Fitting a nanobody to a DUF4265 domain

A protein surface that mixes oily side chains with polar groups poses two problems at once. A binder must cover the nonpolar parts closely enough to displace water, yet avoid burying a charge or a hydrogen-bonding group without a partner. The target here, a DUF4265 domain-containing protein from Dyadobacter psychrotolerans, offers such a surface across several strands and loops. Every structure described below is a model, and every gain, loss or lack of change is a computational estimate rather than a measurement.

Target sequence: MNMKDYNVKILFQFHSDIFDEEMVETLWATIVDKSKGLYKLDNIPFYAPLVASDDVVFAEFDQQQQMLTYRKTVEFSGNSTIQVVLMDKSTDINSIRNKFEDLGCVSEKVNDGYFSMEIPALIDYKLIKQNLDELEQNEIIGYAEPCLADQHRTI

Starting nanobody: QVQLQESGGGLVQAGGSLRLSCAASAAVSSFFAVGWYRQAPGKERAAAAAAYAGGETFAADSVKGRFTISRDNAKNTVYLQMNSLKPEDTAVYYCAAVRLGSRTTIYWGQGTQVTVSS

Here is the predicted structure of the unmutated complex.
């Protein structure tokens, strides 16, 4: 089975509160049920909020965008999405990514200063968050939780 | 505390170009996003262009294709290249920088005047 025959791009349109602008991001997805417009996300979002890898989404072709376009999340995977910015230039970003890979996370690096990270549903986020907080307190990183699954919420 | 200092504003004829600079007191690579807002006389402050840590950039519809945001990490400086300037681009331009954290913080510059004469 050819991987390209299964993978589609889905356009995400969302509002960025930071600069009060409309942003777009495309994510790869696999087809779950094309007749119902159901797709499973196949990479980690860099910017799109409230979505995570392996989520099942409803998408339909948008005439203005000329692309398959996200409408809503149908099934949450239980994965969480974390955004990480490197603040300490003397630290290798891959050493930080490897630390979290050793704890069971997955990440996608955009460049030497920014990555997004998946916290798999079955991983204890409390330990992950403790490590993120320590790095942040030491001004090594800044991080945000644009999609935090229910089982990853503390308390 | 992050300090932002704009420069490069001034008077320019319509059709001309300017490059605005924003020097940051912290590494530009440490920000999740940097950008330029502008406030024209009698109008609300509005975003003109932004760049995110991932390298994505965008510009408001009114300046798309004419304004380009960039950064120089070696100089800790953010640039706004403004081409094909129009009188309606006359405004005070403000640099902004965003740092992620337990509470996301936006830092603002003092602004630099750009005046485009017909």

Residues are numbered sequentially along each chain, without an antibody numbering scheme. Mutations are always in the binder, and target residues are identified as such. Each mutant is built from, and compared with, the best design so far, called the incumbent.

In the starting model, F32 of CDR1 lies against target I18, Y47, Q83, V85 and Y114. A33, Y37, A47, A50 and V98 surround target F19. CDR2 forms hydrogen bonds with target S16, Y47 and N111, while L100 of CDR3 covers target V85, G142, Y143 and A144.

The first mutant combines A27G in CDR1 with G54I in CDR2 and is predicted to impair binding severely. No reliable complex emerges. Previously, A27 touched target K89 and the backbone of G54 formed a hydrogen bond with target Y47. Glycine permits backbone angles that isoleucine resists, so the CDR2 turn may be distorted, although the two mutations cannot be separated.

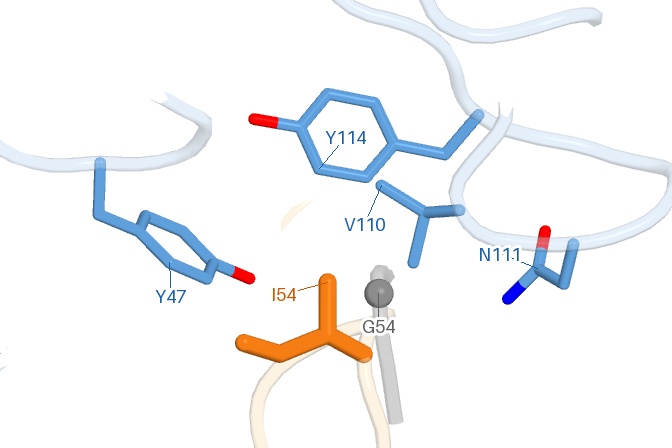
G54I is shown near target Y47, V110, N111 and Y114, with the old side chain in gray, the new one in orange and target residues in blue. Here and below, any dashes link polar atoms that lie close in one sampled model; the text follows the consensus of the predictions, so the two can differ.

Pairing F58W in CDR2 with R99K in CDR3 is predicted to impair binding. W58 keeps the contact with target E21 and adds a hydrogen bond to it, and K99 meets target M87 as arginine did. Only the contact between A27 and target K89 disappears. These changes do not readily explain the decline, but they show that an extra hydrogen bond is no guarantee of progress.

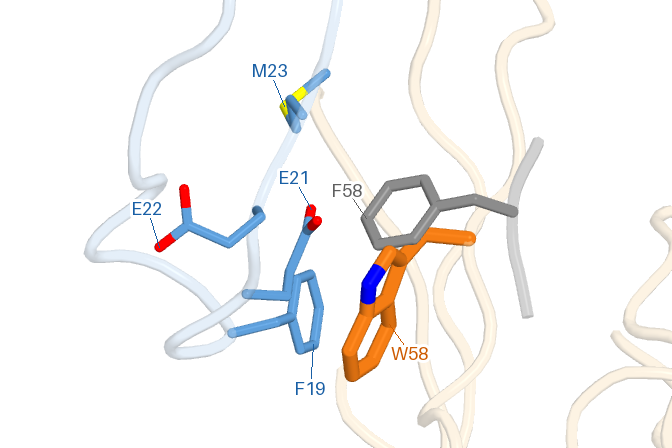
F58W is shown with target F19, E21, E22 and M23.

With A53S in CDR2 and G101A in CDR3, predicted binding falls sharply. The model no longer settles on a credible arrangement. A53 had rested on target Y114, with a backbone hydrogen bond to target N111, while G101 only grazed target E136 and Y143. A hydroxyl may be unwelcome at the first position, or the second may need glycine's flexibility.

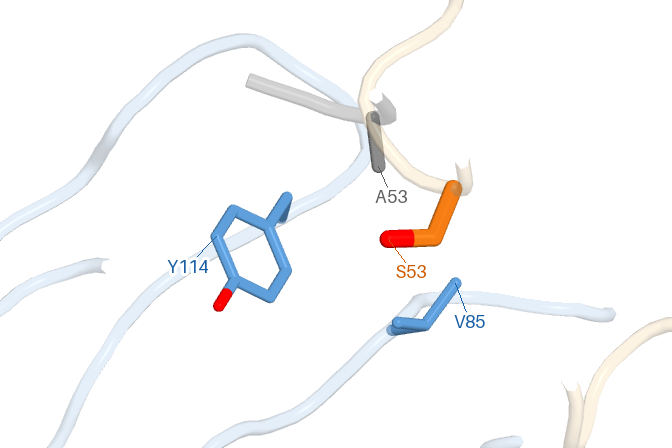
A53S is shown beside target V85 and Y114.

F32Y in CDR1 and Y52L in CDR2 together are predicted to improve binding. Y32 retains the contacts with target I18, Y47, V85 and Y114, giving up target Q83. Y52 had lain against target M23 and Y47 and formed a hydrogen bond with target S16; L52 instead sits against target F19 and Y47. Elsewhere, S29 gains hydrogen bonds to target K89, while A27 leaves that residue and Y37 and V98 lose touch with target F19. A compact aliphatic side chain plausibly fits well between two aromatic rings, but the credit belongs to the pair. This mutant becomes the incumbent.

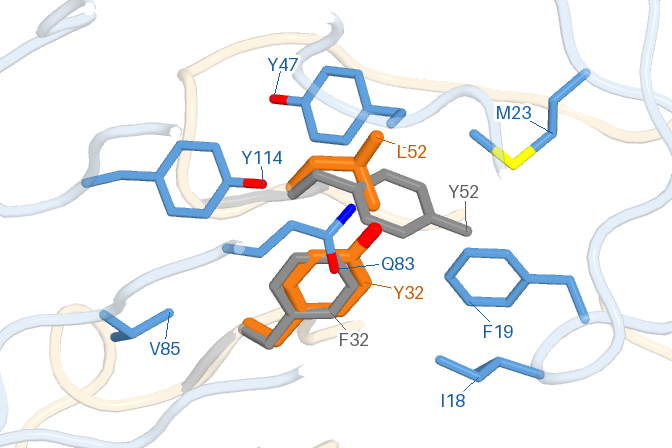
F32Y and Y52L are shown among target I18, F19, M23, Y47, Q83, V85 and Y114.

The combination of S30G in CDR1 and F58Y is predicted to impair binding. Y58 reaches target F19 as well as E21, but G30 has no side chain to replace serine against target M87, and S29 loses its backbone hydrogen bond to target K89. A looser CDR1 may outweigh the added aromatic contact.

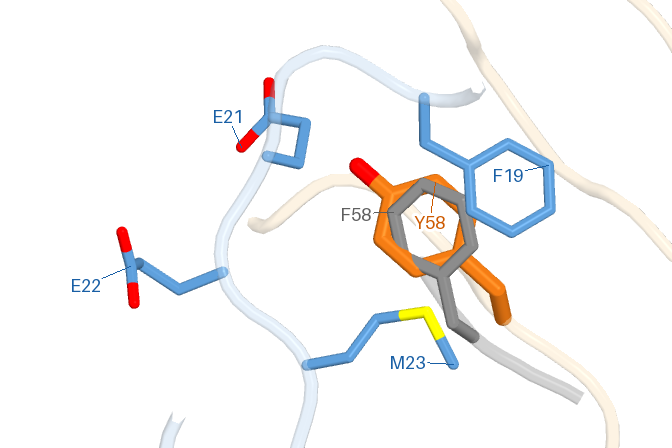
F58Y is shown with target F19, E21, E22 and M23.

Two CDR3 mutations, L100M and T104W, leave predicted binding essentially unchanged. Methionine covers the same patch that leucine now occupies, target Q83, V85, G142, Y143 and A144. Tryptophan turns a glancing approach to target I18 into firm contact with both I18 and target A144. A27 regains target K89, but Y32 loses target V85. Gains and losses may cancel, and the incumbent stays.

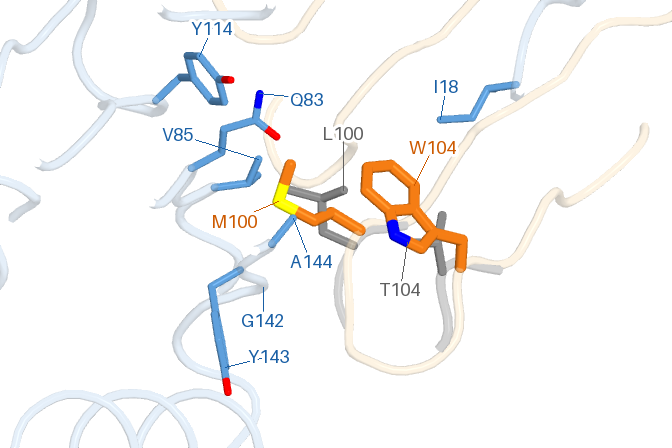
L100M and T104W are shown with target I18, Q83, V85, Y114, G142, Y143 and A144.

A mutant carrying S30A, E56L in CDR2, R99E and L100M is predicted to impair binding. A30 and M100 preserve their predecessors' contacts. L56 remains against target Y47, trading a hydrogen bond to it for contact with target M23. E99, shorter than arginine and opposite in charge, largely withdraws from target M87. Y32 again loses target V85, and the backbone bonds of CDR2 rearrange: A53 switches from target N111 to Y47, which G54 releases. The retreat from target M87 is one possible cause among several.

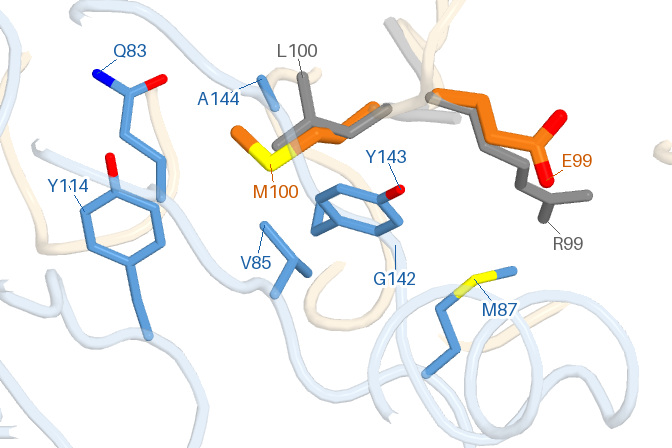
L100M and R99E are shown with target Q83, V85, M87, Y114, G142, Y143 and A144.

Introducing L52K and G54N into CDR2 is predicted to impair binding greatly. The complex cannot be modelled with confidence. Lysine brings a charge to the place where leucine met target F19 and Y47, which is likely to be costly, and asparagine replaces the glycine whose backbone bonded to target Y47.

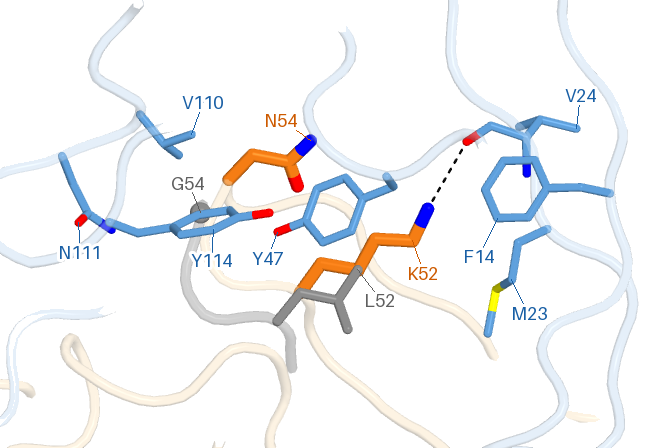
L52K and G54N are shown with target F14, M23, V24, Y47, V110, N111 and Y114.

For the set S30E, F31G, A50L and L100M, the prediction is a large impairment of binding. The nanobody shifts on the target. E30 leaves target M87 and forms hydrogen bonds with target N111 and D112, at the price of approaching the like charge of D112. G31, like the phenylalanine before it, makes only faint contact, and L50 still meets target F19. M100 moves to target I18, Y47, Q83 and Y114, much of the surface that Y32 had covered. CDR1 finds new bonds to the target backbone but loses those to target K89. The new contacts appear to be poor compensation for the original fit.

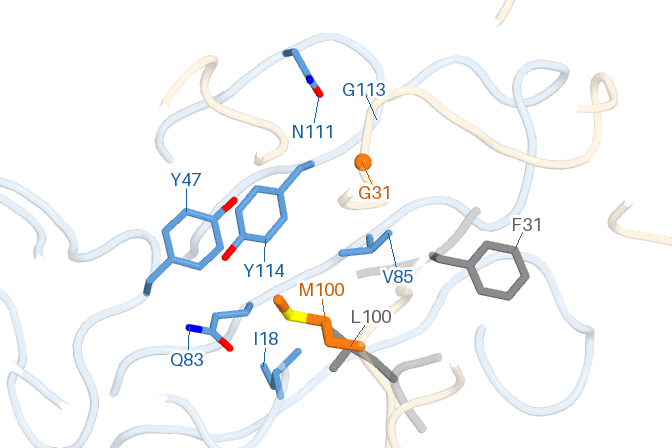
L100M and F31G are shown with target I18, Y47, Q83, V85, N111, G113 and Y114.

Together, S30Y, E56L, T57I and L100M are predicted to improve binding. Where serine touched only target M87, Y30 extends along target M87, D88 and K89 and forms a hydrogen bond with the backbone of K89, while S29 gives up its bonds to that residue. L56 lies against target M23 and Y47, I57 has no consistent partner, and M100 keeps the leucine's contacts. L52 gains target M23, A53 gains a backbone bond to target Y47, and Y32 loses target V85. Since E56L and L100M also appeared in an unfavorable mutant, Y30 is an attractive explanation, though it is not isolated. All four mutations pass into the new incumbent.

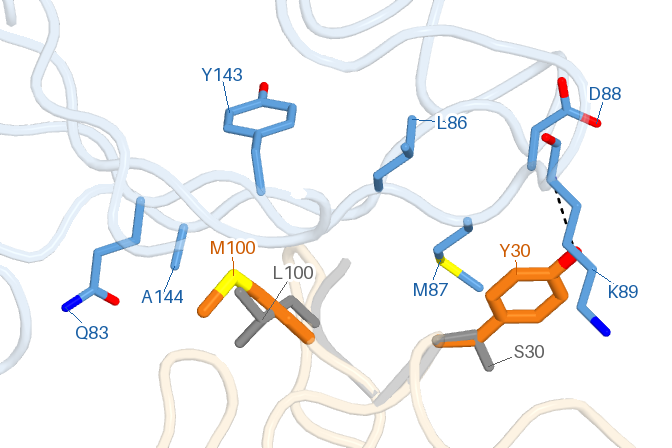
L100M and S30Y are shown with target Q83, L86, M87, D88, K89, Y143 and A144.

Y30L with M100N is predicted to impair binding heavily. L30 holds target M87 but loses target D88, K89 and the hydrogen bond. N100 exchanges methionine's broad coverage for a hydrogen bond to target Q83, and Y32 parts from target Y47. A short amide is probably a poor substitute on this largely nonpolar patch, although both mutations remove contact.

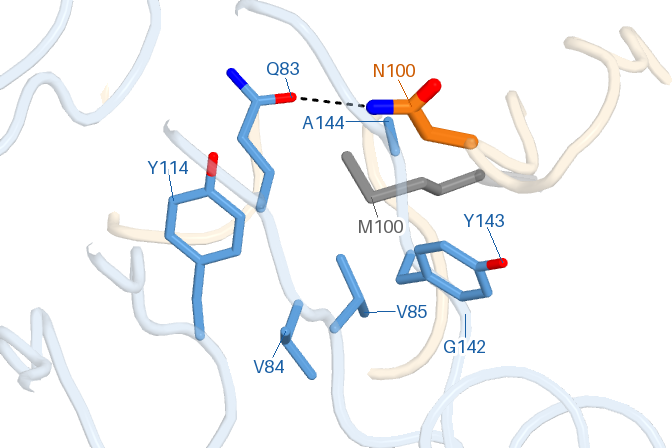
M100N is shown with target Q83, V84, V85, Y114, G142, Y143 and A144.

A steep loss of binding is predicted for L52P and G55A in CDR2 combined with G101T and S102A in CDR3. No dependable docking results. Of the four original residues, only L52 made substantial contact, with target F19, M23 and Y47. Proline restricts the backbone, as does replacing two glycines, so altered loop shapes may matter as much as the missing leucine.

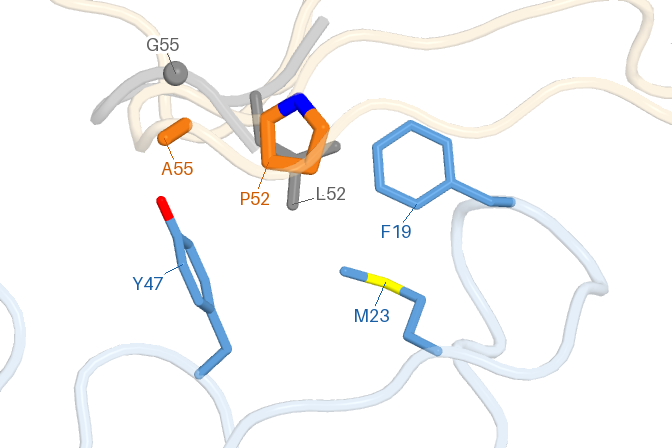
L52P and G55A are shown with target F19, M23 and Y47.

The CDR3 pair R99K and T104W is predicted to improve binding. K99 maintains the contact with target M87, presumably through its hydrocarbon stem. Threonine touched target I18 alone, whereas the broad ring of W104 spans target I18 and A144. L52 loses target M23. Each mutation appeared earlier in a mutant that brought no predicted gain, so their value seems to depend on the accompanying residues. Both are carried forward in the new incumbent.

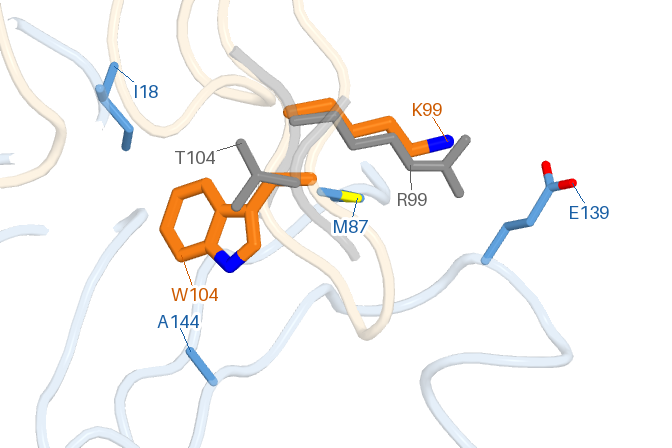
T104W and R99K are shown with target I18, M87, E139 and A144.

A50Y in CDR2 with G101R is predicted to impair binding markedly. Y50 still touches target F19, but framework residue A47 moves from target F19 to E21, and Y37 loses its hydrogen bond to the backbone of target I18. The backbone bond of A53 switches from target Y47 to N111. R101 passes near target E136 and E139 without forming a salt bridge. The bulky tyrosine may crowd the recess that receives target F19, which would also fit the poor showing of the mutant containing A50L.

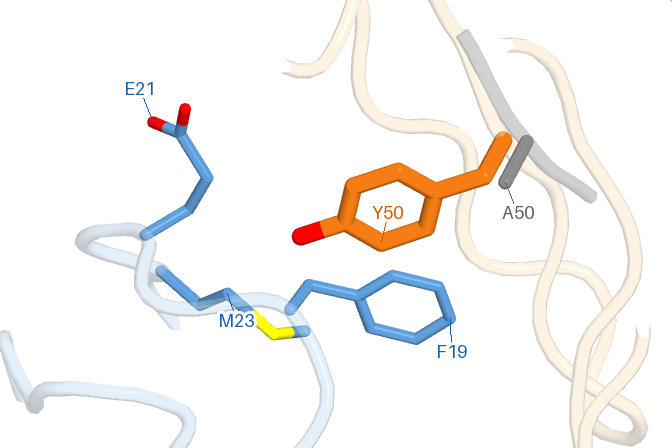
A50Y is shown with target F19, E21 and M23.

Combining A53S with the reversion K99R is predicted to impair binding. S53 stays against target Y114 but lacks the backbone hydrogen bond to target Y47, and its hydroxyl finds no target partner. R99 touches target M87 just as lysine did, and L52 regains target M23. The contacts point toward position 53, though the reversion may contribute.

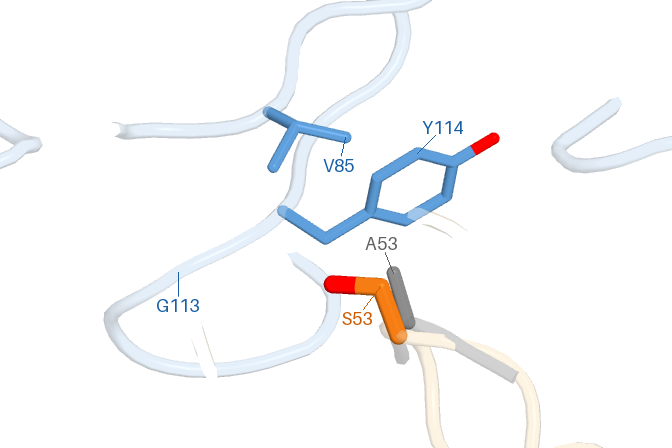
A53S is shown with target V85, G113 and Y114.

When A53W accompanies K99Y, the predicted impairment of binding is severe. The model yields no trustworthy complex. Alanine sat close to target Y114 with its backbone bonded to target Y47, and there may be no room for tryptophan. The effect of replacing lysine with a rigid ring beside target M87 cannot be judged separately.

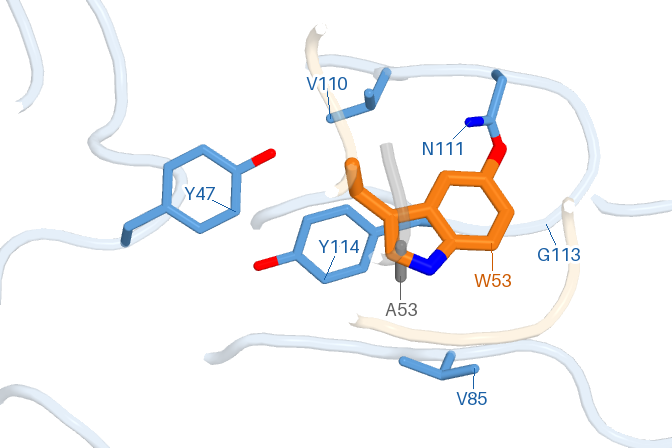
A53W is shown with target Y47, V85, V110, N111, G113 and Y114.

Y32K and S102N are jointly predicted to impair binding. N102 forms hydrogen bonds with the side chain and backbone of target E145, where serine had only skimmed target E136 and Y143. K32, however, keeps target I18 while losing target Y47 and Y114. Y30 also lets go of target D88 and K89, and A33 of target F19. New polar bonds at the rim apparently cannot repay the loss of a central aromatic ring.

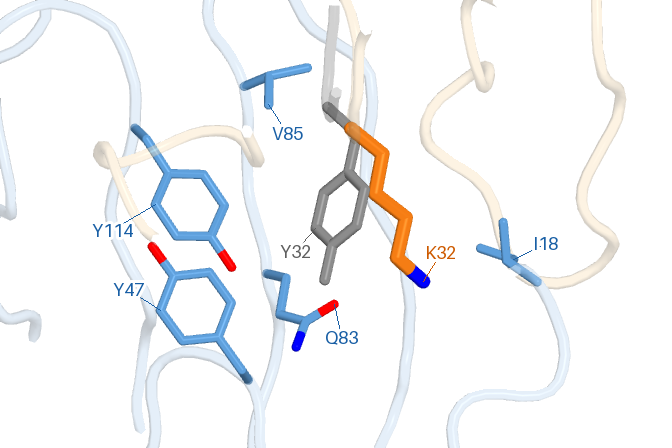
Y32K is shown with target I18, Y47, Q83, V85 and Y114.

The mutations Y32V, A50I, A53T and M100Y are predicted to impair binding drastically. No convincing binding mode remains. Valine shortens the side chain that spanned target I18, Y47 and Y114, isoleucine and threonine add branching beside target F19 and Y114 respectively, and tyrosine replaces a flexible methionine over target V85 and Y143. Any of these could spoil the fit.

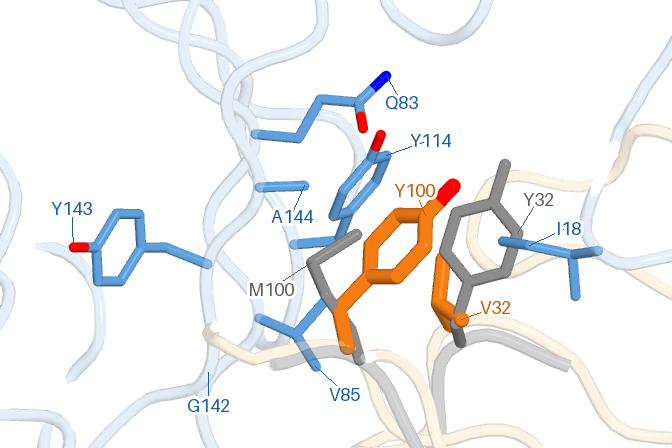
M100Y and Y32V are shown with target I18, Q83, V85, Y114, G142, Y143 and A144.

The best design overall is therefore the incumbent carrying S30Y, F32Y, Y52L, E56L, T57I, R99K, L100M and T104W. It is predicted to bind far better than the starting nanobody, and its interface is modelled with confidence.

Final nanobody: QVQLQESGGGLVQAGGSLRLSCAASAAVSYFYAVGWYRQAPGKERAAAAAALAGGLIFAADSVKGRFTISRDNAKNTVYLQMNSLKPEDTAVYYCAAVKMGSRWTIYWGQGTQVTVSS

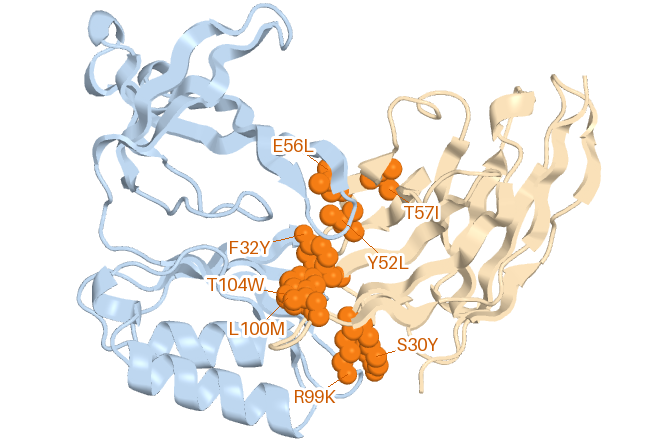
The whole final complex is shown with the target in pale blue, the binder in pale orange and the side chains that differ from the start as orange spheres.

For this target, the predictions favor broad nonpolar coverage supported by a few hydrogen bonds to or from the backbone. In the binder, they favor an aromatic ring at 32 against target I18, Y47 and Y114, and tyrosine at 30 along target M87 to K89. Leucines at 52 and 56 suit the surface formed by target F19, M23 and Y47. In CDR3, the favored arrangement has methionine or leucine at 100 over target V85 and G142 to A144, lysine at 99 against target M87, and tryptophan at 104 across target I18 and A144. Target F19 is best received by the small alanines at 33, 47 and 50, with F58 alongside and Y37 bonded to the backbone of target I18.

The predictions also favor keeping alanine at 53 and the glycines at 54, 55 and 101. They weigh against charges at 32 or 52, acidic residues at 30 or 99, extra bulk at 50 or 53, and exchanging nonpolar coverage for an isolated hydrogen bond. Because every mutant changes several residues, these preferences are inferences from combinations.